Mutational analysis of an antibody Fv designed against a DUF2188 protein

The target was a bacterial DUF2188 domain-containing protein: MPKRVTYDVQRAKEQGGWDVVKERGSTVSHHNTKEPAIESAVRRAKQESLGEVRIKGLDGKIQDERTYGKDPYPPKG

The starting Fv, numbered sequentially along each chain, was: VH: QVHLVQSGAEVKKPGASVKVSCKASGYTLSLGNIHWVRQAPGQRLEWMGWIGAYFGSTRYSQKFQDRVTITRDTSASTAYMELSSLRSEDTAVYYCALSTDYLESTSIHIWGQGTMVTVSS VL: DIVMTQSPDSLAVSLGERATINCKSSQNLFDSNNGKNYLAWYQQKPGQPPKLLFYWASTRESGVPDRFSGSGSGTDFTLTISSLQAEDVAVYYCHQYRYIPETFGGGTKVEIK

Structure prediction before any mutation:
């Protein structure tokens, strides 16, 4: 069964800019501005069988989310 | 610099629907979430839901989930809130409001002027 | 849903005296990952939308006079007006923005005695 792979777009607090962070840990790319970070996260999530992008604000609160791919047990509605 | 301008007051009968618009000017709406918050006369502020800036995902308060629809037209820099099956207790001022990720905090920062919706038979 | 309880419901204070407004959250608003409390304060005057005073419990929004201060952490928060002015007559709301649905307190009406 495919497992959900999540890419978080979040502020890089010490260096500035925006990180794309995979599955609670590893930074997979760094960008000076948020829009390229989102594009990178979306590209990566689309390559997963079930990928998710979560977009965080400067304070780390999730502000938006989108899931890509085929969920074998899709939620109803 | 950013202004949220809402559509005008509405008078509706029970059972009808209302759709309130919220146009942002002076700034790009893709920079934050649009919230809808209502306030009945003399009552507290009540959060109804939001729509996300980037993907347009929505989150709703459970109280309104089956009657509210929040939408966004990014090309017009306009968000909408539609509330269906109106009742007299839905009489309130409806605000749109913005939380932006340019600020340190994702708290609601900018408010529209409010739209009075009166539901009476 | 997270219940935000304000006290008192109304408060009459003489000009130049201290006004103290309390807000209690049914859940912890402190996030240990960023060290912030997701609590905001708003001022609302008749016929106007709310105006942000503080976010992260104690961080002052630009343009808010020094006589206002926000404090507290976790579940207990306080808004203080150290020397009440005539223009401070308003209803004050606390607001939690950590959890969905976001919720507001019942408001505290501040009047001149």
């Amino acid at each position: 069964m495919p497992k959900r792979v999540t890419y978080d777009v979040q502020r890089a607090k010490e260096q500035g800019g925006w990180d794309v962070v995979k599955e609670r840990g590893s930074t997979v790319s760094h960008h000076n501005t948020k829009e390229p970070a989102i594009e990178s996260a979306v590209r990566r999530a689309k390559q997963e069988s079930l990928g998710e992008v979560r977009i965080k604000g400067l304070d780390g609160k999730i502000q938006d989310e989108r899931t890509y791919g085929k969920d074998p047990y899709p939620p109803k509605g | 610099q950013v202004h949220l301008v809402q559509s005008g007051a509405e008078v509706k009968k029970p059972g009808a629907s209302v759709k309130v618009s919220c146009k942002a000017s002076g700034y790009t709406l893709s920079l934050g979430n649009i919230h809808w918050v209502r306030q009945a006369p003399g009552q507290r502020l009540e959060w109804m839901g939001w729509i996300g800036a980037y993907f347009g995902s929505t989150r709703y308060s459970q109280k309104f989930q089956d009657r509210v629809t929040i939408t966004r037209d990014t090309s017009a820099s306009t968000a909408y809130m539609e509330l269906s099956s109106l009742r007299s207790e839905d009489t309130a001022v409806y605000y749109c409001a913005l939380s932006t990720d340019y600020l340190e905090s994702t708290s609601i920062h900018i408010w529209g002027q409010g739209t009075m919706v009166t539901v009476s038979s | 849903d997270i219940v935000m309880t304000q006290s008192p419901d109304s408060l009459a204070v003489s000009l130049g005296e201290r006004a103290t407004i309390n807000c209690k959250s049914s859940q912890n608003l402190f996030d240990s990952n960023n060290g912030k409390n997701y609590l905001a304060w708003y001022q609302q005057k008749p016929g106007q939308p709310p105006k942000l005073l503080f976010y992260w419990a104690s961080t002052r929004e630009s343009g808010v006079p020094d006589r206002f201060s926000g404090s507290g952490s976790g579940t207990d928060f306080t808004l203080t007006i150290s020397s009440l002015q005539a223009e401070d007559v308003a209803v004050y709301y606390c607001h939690q923005y950590r959890y969905i649905p976001e919720t507001f307190g019942g408001g505290t009406k501040v009047e001149i005695k």

All structures and binding effects were predicted by a model, and experiments might show otherwise.

The first mutant, VH G52D/Y54W, altered CDR-H2, where G52 had brushed target Q63 and D64, and Y54 had lain against target K34, I38 and I55 while its backbone hydrogen-bonded to D64. The pair was expected to reduce affinity greatly. The complex could not be modelled reliably, so any explanation was tentative, but an aspartate may have been crowded and repelled beside target D64.

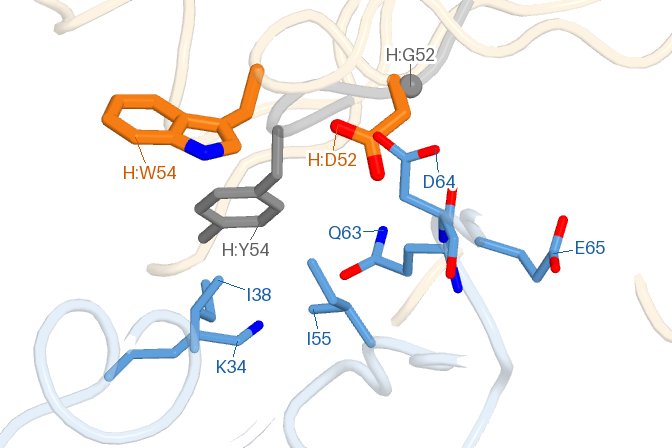
VH G52D/Y54W overlaid on the starting pose near target I38, I55 and D64, with old side chains gray, new ones orange and target residues blue. These views use one predicted model apiece and draw its polar contacts as dashes; a bond that most other predictions lack is treated as absent in the text.

VH N33G/F55L shortened two side chains. N33 in CDR-H1 had bonded to the backbone of target Q63, and F55 in CDR-H2 had covered target I38, V42, V53, I55 and D64 to R66. This was expected to be a far weaker binder than the starting design. No dependable binding mode emerged, and losing either the hydrogen bond or the aromatic surface could have been responsible.

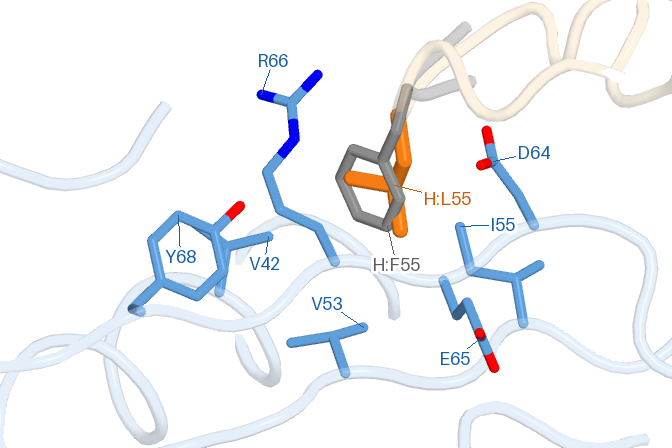
VH F55L among target V42, V53, I55 and R66.

In VH E104Q/VL Y97S, the CDR-H3 glutamate had grazed target L58 and D59, and the CDR-L3 tyrosine had bonded to target K61 through its backbone. The mutations were expected to help, and this became the best design so far. VH Q104 formed a backbone-to-backbone hydrogen bond with D59, while VL S97 added a side-chain bond to K61. Either bond, or the removal of negative charge near D59, may have contributed.

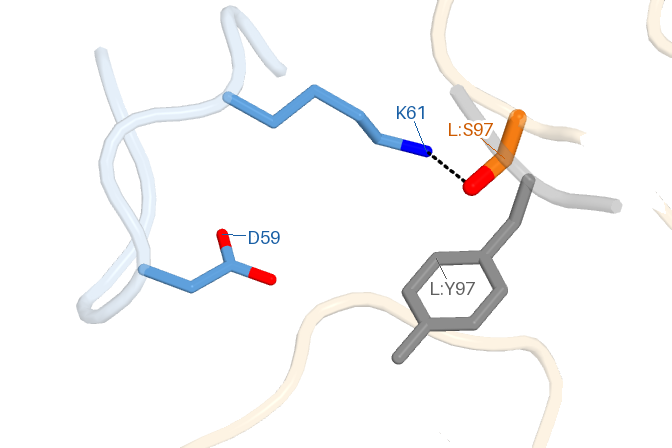
VL Y97S beside target D59 and K61.

VH Q104H/VL Y38Q replaced that new glutamine and a CDR-L1 tyrosine, which had bonded to the backbone of target D59 and rested on K61. Against the best design so far, it was expected to hurt badly. VH H104 only skimmed target L58, and VL Q38 scarcely reached D59, suggesting that the cost lay in losing two hydrogen bonds to this loop's backbone.

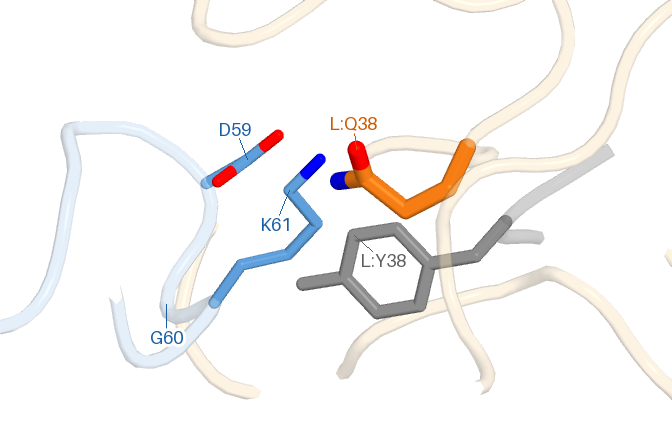
VL Y38Q near target D59, G60 and K61.

VL Y38S changed the same tyrosine, with its contacts to target D59 and K61, on its own. It was expected to reduce affinity. The serine hydrogen-bonded to K61 but lost the bond to D59, and VL N34 let go of target G60. A short side chain apparently could not span the loop as tyrosine had.

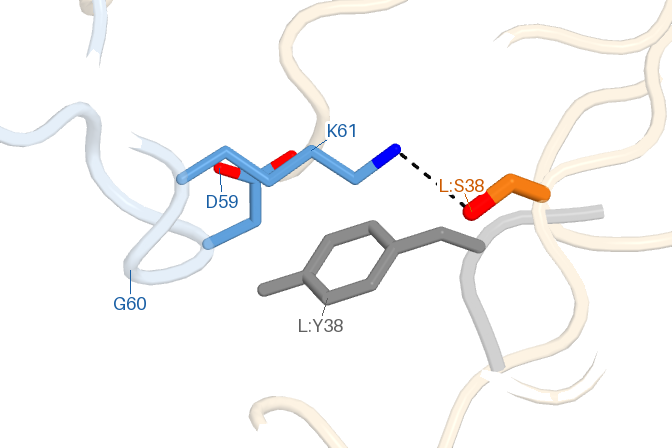
VL Y38S with target residues D59 to K61.

VH R59N replaced a CDR-H2 arginine in marginal contact with target E65. The mutant was expected to be a weaker binder. The asparagine made no lasting contact, and VH T106 moved off target G57. These small changes explained little, although the arginine may have offered longer-range attraction to the acidic surface.

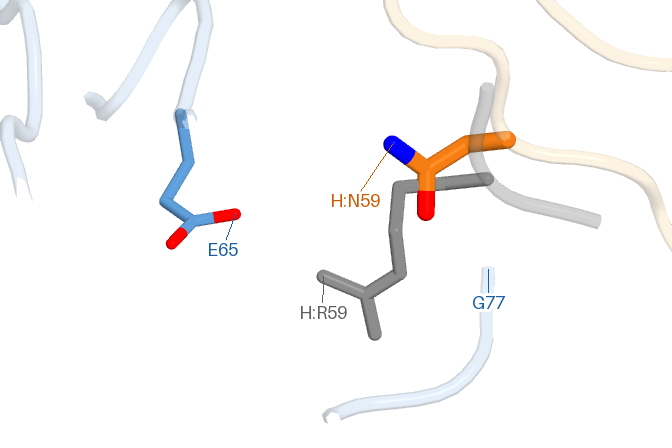
VH R59N with target E65 and G77.

VL K36L exchanged a CDR-L1 lysine that had only just reached target D59. It was expected to enhance affinity and was carried forward. The leucine settled against D59, so close packing seemed more useful here than a loosely placed opposite charge. VH T106 again left target G57, which argued against that loss explaining the two preceding results.

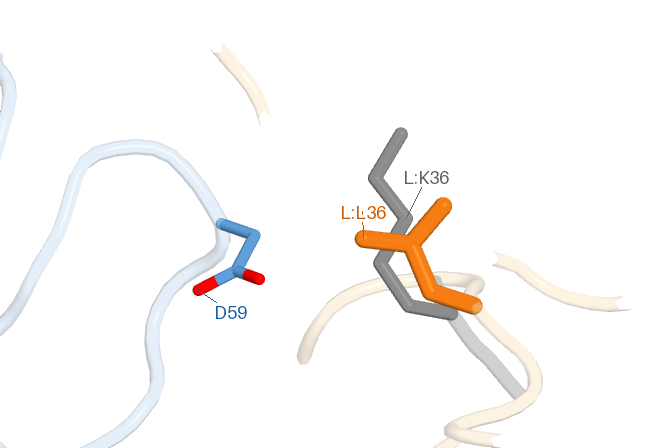
VL K36L next to target D59.

VH Y54F/VL Y38L replaced two tyrosines, the first lying on target K34, I38 and I55 and the second on target D59 and K61. Together they were expected to hurt. VH F54 preserved its predecessor's contacts, whereas VL L38 kept only K61, and VH D101 shifted toward target W18 and L58. The lost bond to D59 was a plausible cause, consistent with VL Y38S, though neither mutation was tested alone.

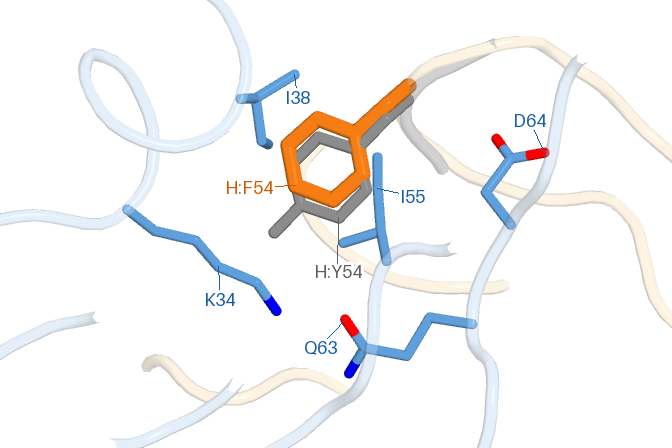
VH Y54F against target K34, I38 and I55.

VH F55E/S57K introduced two charges into CDR-H2. F55 had occupied the hydrophobic patch around target V53 and I55, and S57 had hydrogen-bonded to target D64 and the backbone of E65. The pair was expected to reduce affinity sharply, and no trustworthy complex was obtained. Burying a carboxylate among aliphatic side chains was probably costly, and the lysine may have disrupted the serine's bonds.

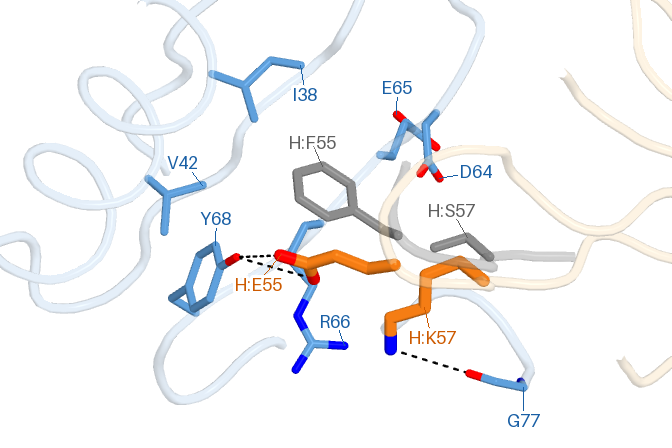
VH F55E/S57K with target I38, V42, D64 and R66.

VH Y54W/S57D enlarged the ring lying on target K34, I38 and I55 and replaced the serine bonded to D64 and E65. A weaker binder was expected. The tryptophan kept the old contacts and added target E35. The aspartate formed a salt bridge with target R66 but sat close to D64, where repulsion and the missing hydrogen bonds may have outweighed the gains.

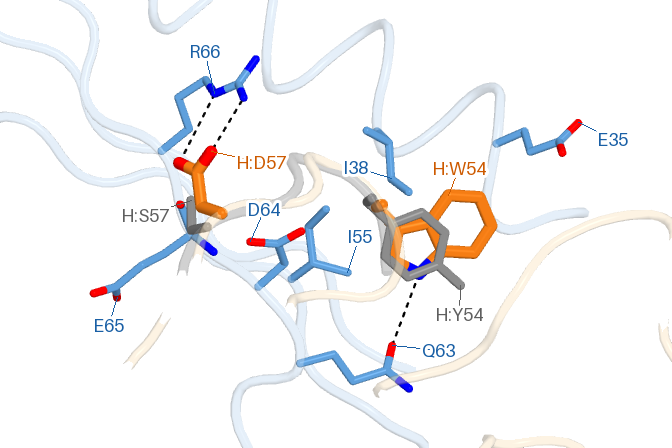
VH Y54W/S57D near target E35, I38, D64 and R66.

In VH A53K/VL S97E, the CDR-H2 alanine had bonded to target D64 through its backbone, and the serine had bonded to target K61. This combination was expected to enhance affinity and became the best design so far. VH K53 simply retained the backbone bond. VL E97 took over the salt bridge to K61 from VL E102, and VH T106 gained a bond to the same lysine. Better engagement of K61 was a likely reason, although VH K53 could also have attracted nearby target acids.

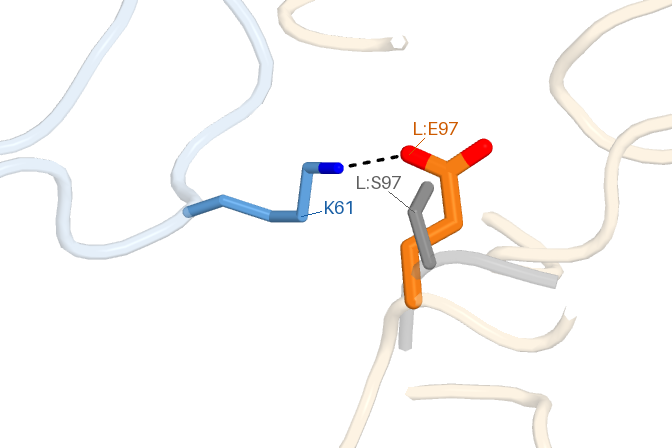
VL S97E beside target K61.

VH R59N/T106E changed the arginine, which by then had no persistent contact, and a CDR-H3 threonine hydrogen-bonded to target D59, K61 and Q63. It was expected to hurt severely. VH N59 remained unengaged, while VH E106 touched much of the loop but brought its charge close to target D59. That repulsion may have compounded the penalty seen earlier for R59N alone.

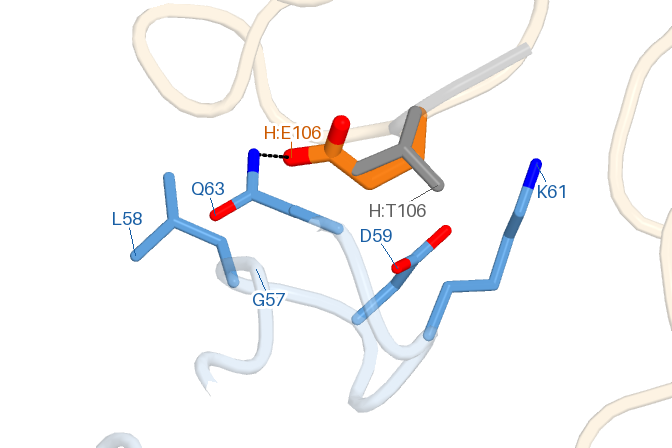
VH T106E among target G57, D59, K61 and Q63.

VH G52R/S105N enlarged two residues with only glancing contacts, the glycine at target Q63 and D64 and the CDR-H3 serine at target D59. The result was expected to be a much weaker binder, and its placement on the target was uncertain. As with G52D, VH position 52 may have lacked room for a side chain, but both mutants carried a second mutation.

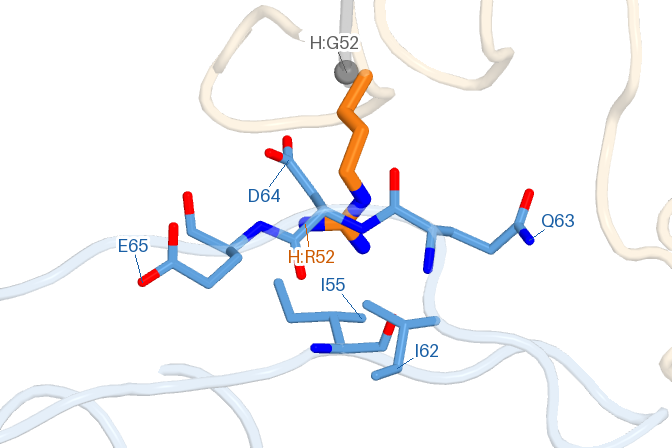
VH G52R overlaid on the earlier design's pose near target I62, Q63 and D64.

VH K53L/T100S replaced the lysine whose backbone bonded to target D64 and a CDR-H3 threonine without stable target contact. The mutations were expected to help, and both were kept. L53 maintained the backbone bond, and S100 stayed out of contact. Elsewhere, VH L31, S57 and D101 gained contacts with target E35, D64 and G57, respectively, while VH T106 lost some of its own. The mutated residues' contacts did not explain the gain, which may have come from loop rearrangement.

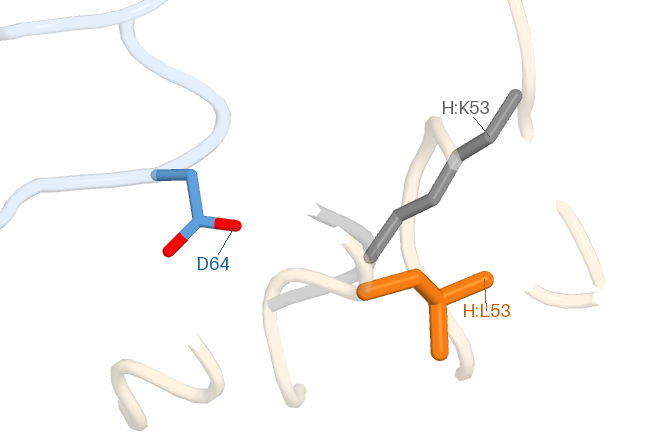
VH K53L next to target D64.

VH D101E/T106S made two conservative changes in CDR-H3. D101 had formed a salt bridge with target K34 and contacted W18, G57, L58 and Q63, while T106 had engaged target L58 and D59. Affinity was expected to stay about the same, and the mutant was not retained. The glutamate held K34 and Q63 but lost the other contacts, and the serine still bonded to D59. Preserving these polar interactions may have sufficed.

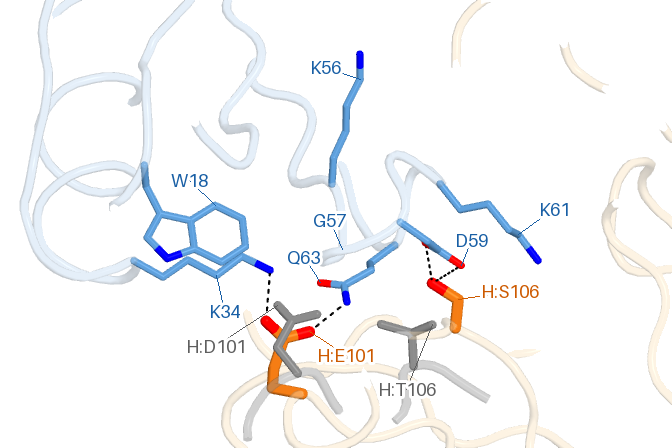
VH D101E/T106S with target W18, K34, D59 and Q63.

VH F55Y/VL Y38L added a hydroxyl to the ring on target V42, V53 and I55 and removed the tyrosine spanning target D59 and K61. It was expected to reduce affinity substantially. VH Y55 hydrogen-bonded to target Y68 but left V42, and VL L38 again lost D59. A poorer fit in the hydrophobic patch may have added to a looser hold on the loop.

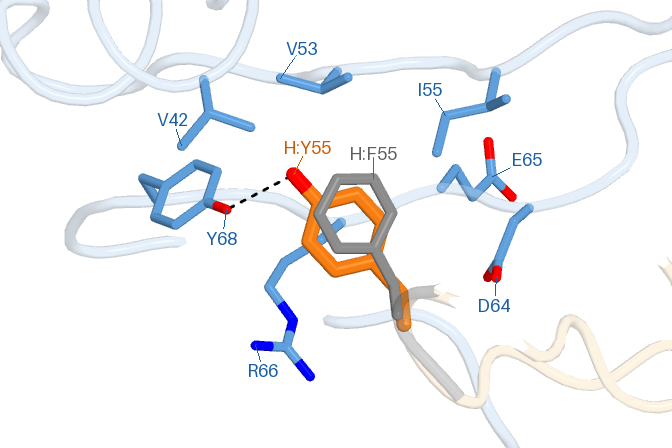
VH F55Y among target V42, V53, I55 and Y68.

In VH L31F/Y54P, the CDR-H1 leucine had rested on target E35, and the tyrosine had covered target I38 and I55 while its backbone bonded to D64. A far weaker binder was expected. VH F31 spread over target K34, E35 and I38, but VH P54 and L53 both lacked the former backbone bonds to D64. Proline, which has no amide hydrogen, probably disturbed this arrangement more than a new bond from VH G56 could offset.

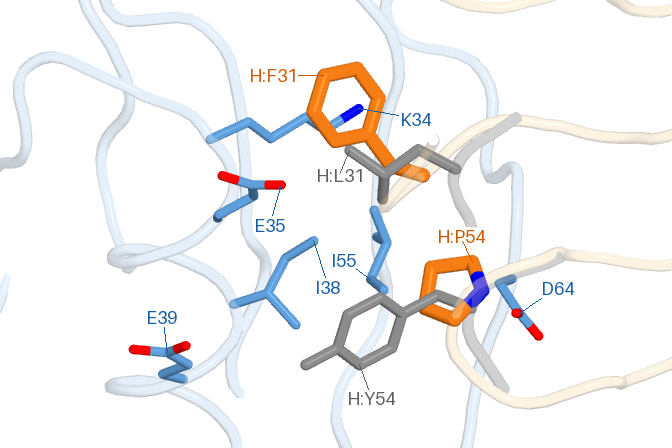
VH L31F/Y54P near target E35, I38, I55 and D64.

VH S30N/VL N33W altered peripheral residues of CDR-H1 and CDR-L1 that had lightly touched target E35 and K13, respectively. It was expected to make little difference and was not adopted. VH N30 hydrogen-bonded to E35, while VL W33 found no regular partner. A bond at the rim, in competition with water, was perhaps worth little.

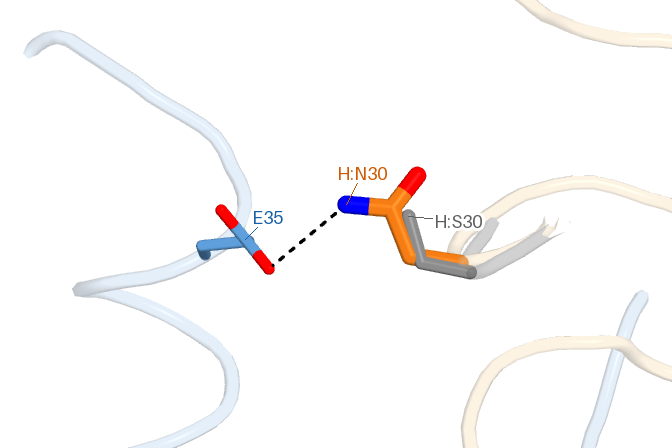
VH S30N beside target E35.

The best design overall carried VH A53L/T100S/E104Q and VL K36L/Y97E. Its interface was modelled with confidence, and it was expected to be a far stronger binder than the starting Fv.

Its sequence was: VH: QVHLVQSGAEVKKPGASVKVSCKASGYTLSLGNIHWVRQAPGQRLEWMGWIGLYFGSTRYSQKFQDRVTITRDTSASTAYMELSSLRSEDTAVYYCALSSDYLQSTSIHIWGQGTMVTVSS VL: DIVMTQSPDSLAVSLGERATINCKSSQNLFDSNNGLNYLAWYQQKPGQPPKLLFYWASTRESGVPDRFSGSGSGTDFTLTISSLQAEDVAVYYCHQERYIPETFGGGTKVEIK

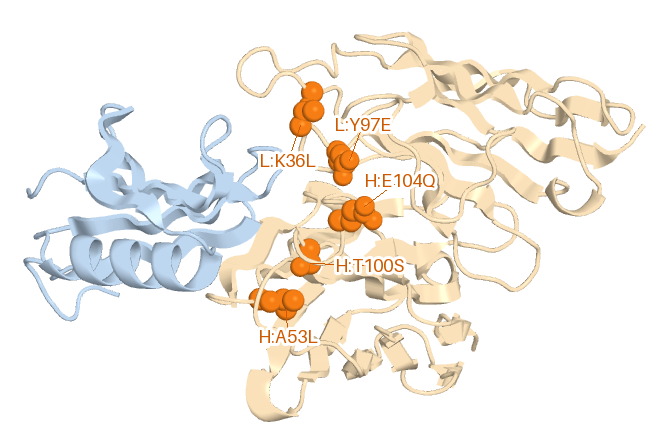
The final complex, with the target pale blue, the binder pale orange and side chains differing from the start shown as orange spheres.

The predictions favored a binder that held two neighboring parts of the target. At the hydrophobic patch formed by target I38, V42, V53 and I55, they favored aromatic rings, with tyrosine at VH 54 and phenylalanine at VH 55. These sat in a CDR-H2 loop that retained G52 and R59 and bonded to target D64 through its backbone and the hydroxyl of S57, while VH N33 held target Q63. At the target loop from L58 to K61, they favored tyrosine at VL 38 to reach the D59 backbone, leucine at VL 36 for packing and glutamate at VL 97 opposite K61. In CDR-H3, the preferred pattern was an acid at 101 facing target K34, neutral glutamine at 104 and a small hydroxyl side chain at 106.

The predictions disfavored shortening VL Y38 or replacing VH R59 with asparagine. On the less direct evidence of paired mutations, they also disfavored larger charged residues at VH 52, proline at VH 54, replacement of VH F55, and acids at VH 57 or 106 beside target D64 or D59. Extra contacts did not appear to compensate for lost backbone hydrogen bonds or closely placed like charges.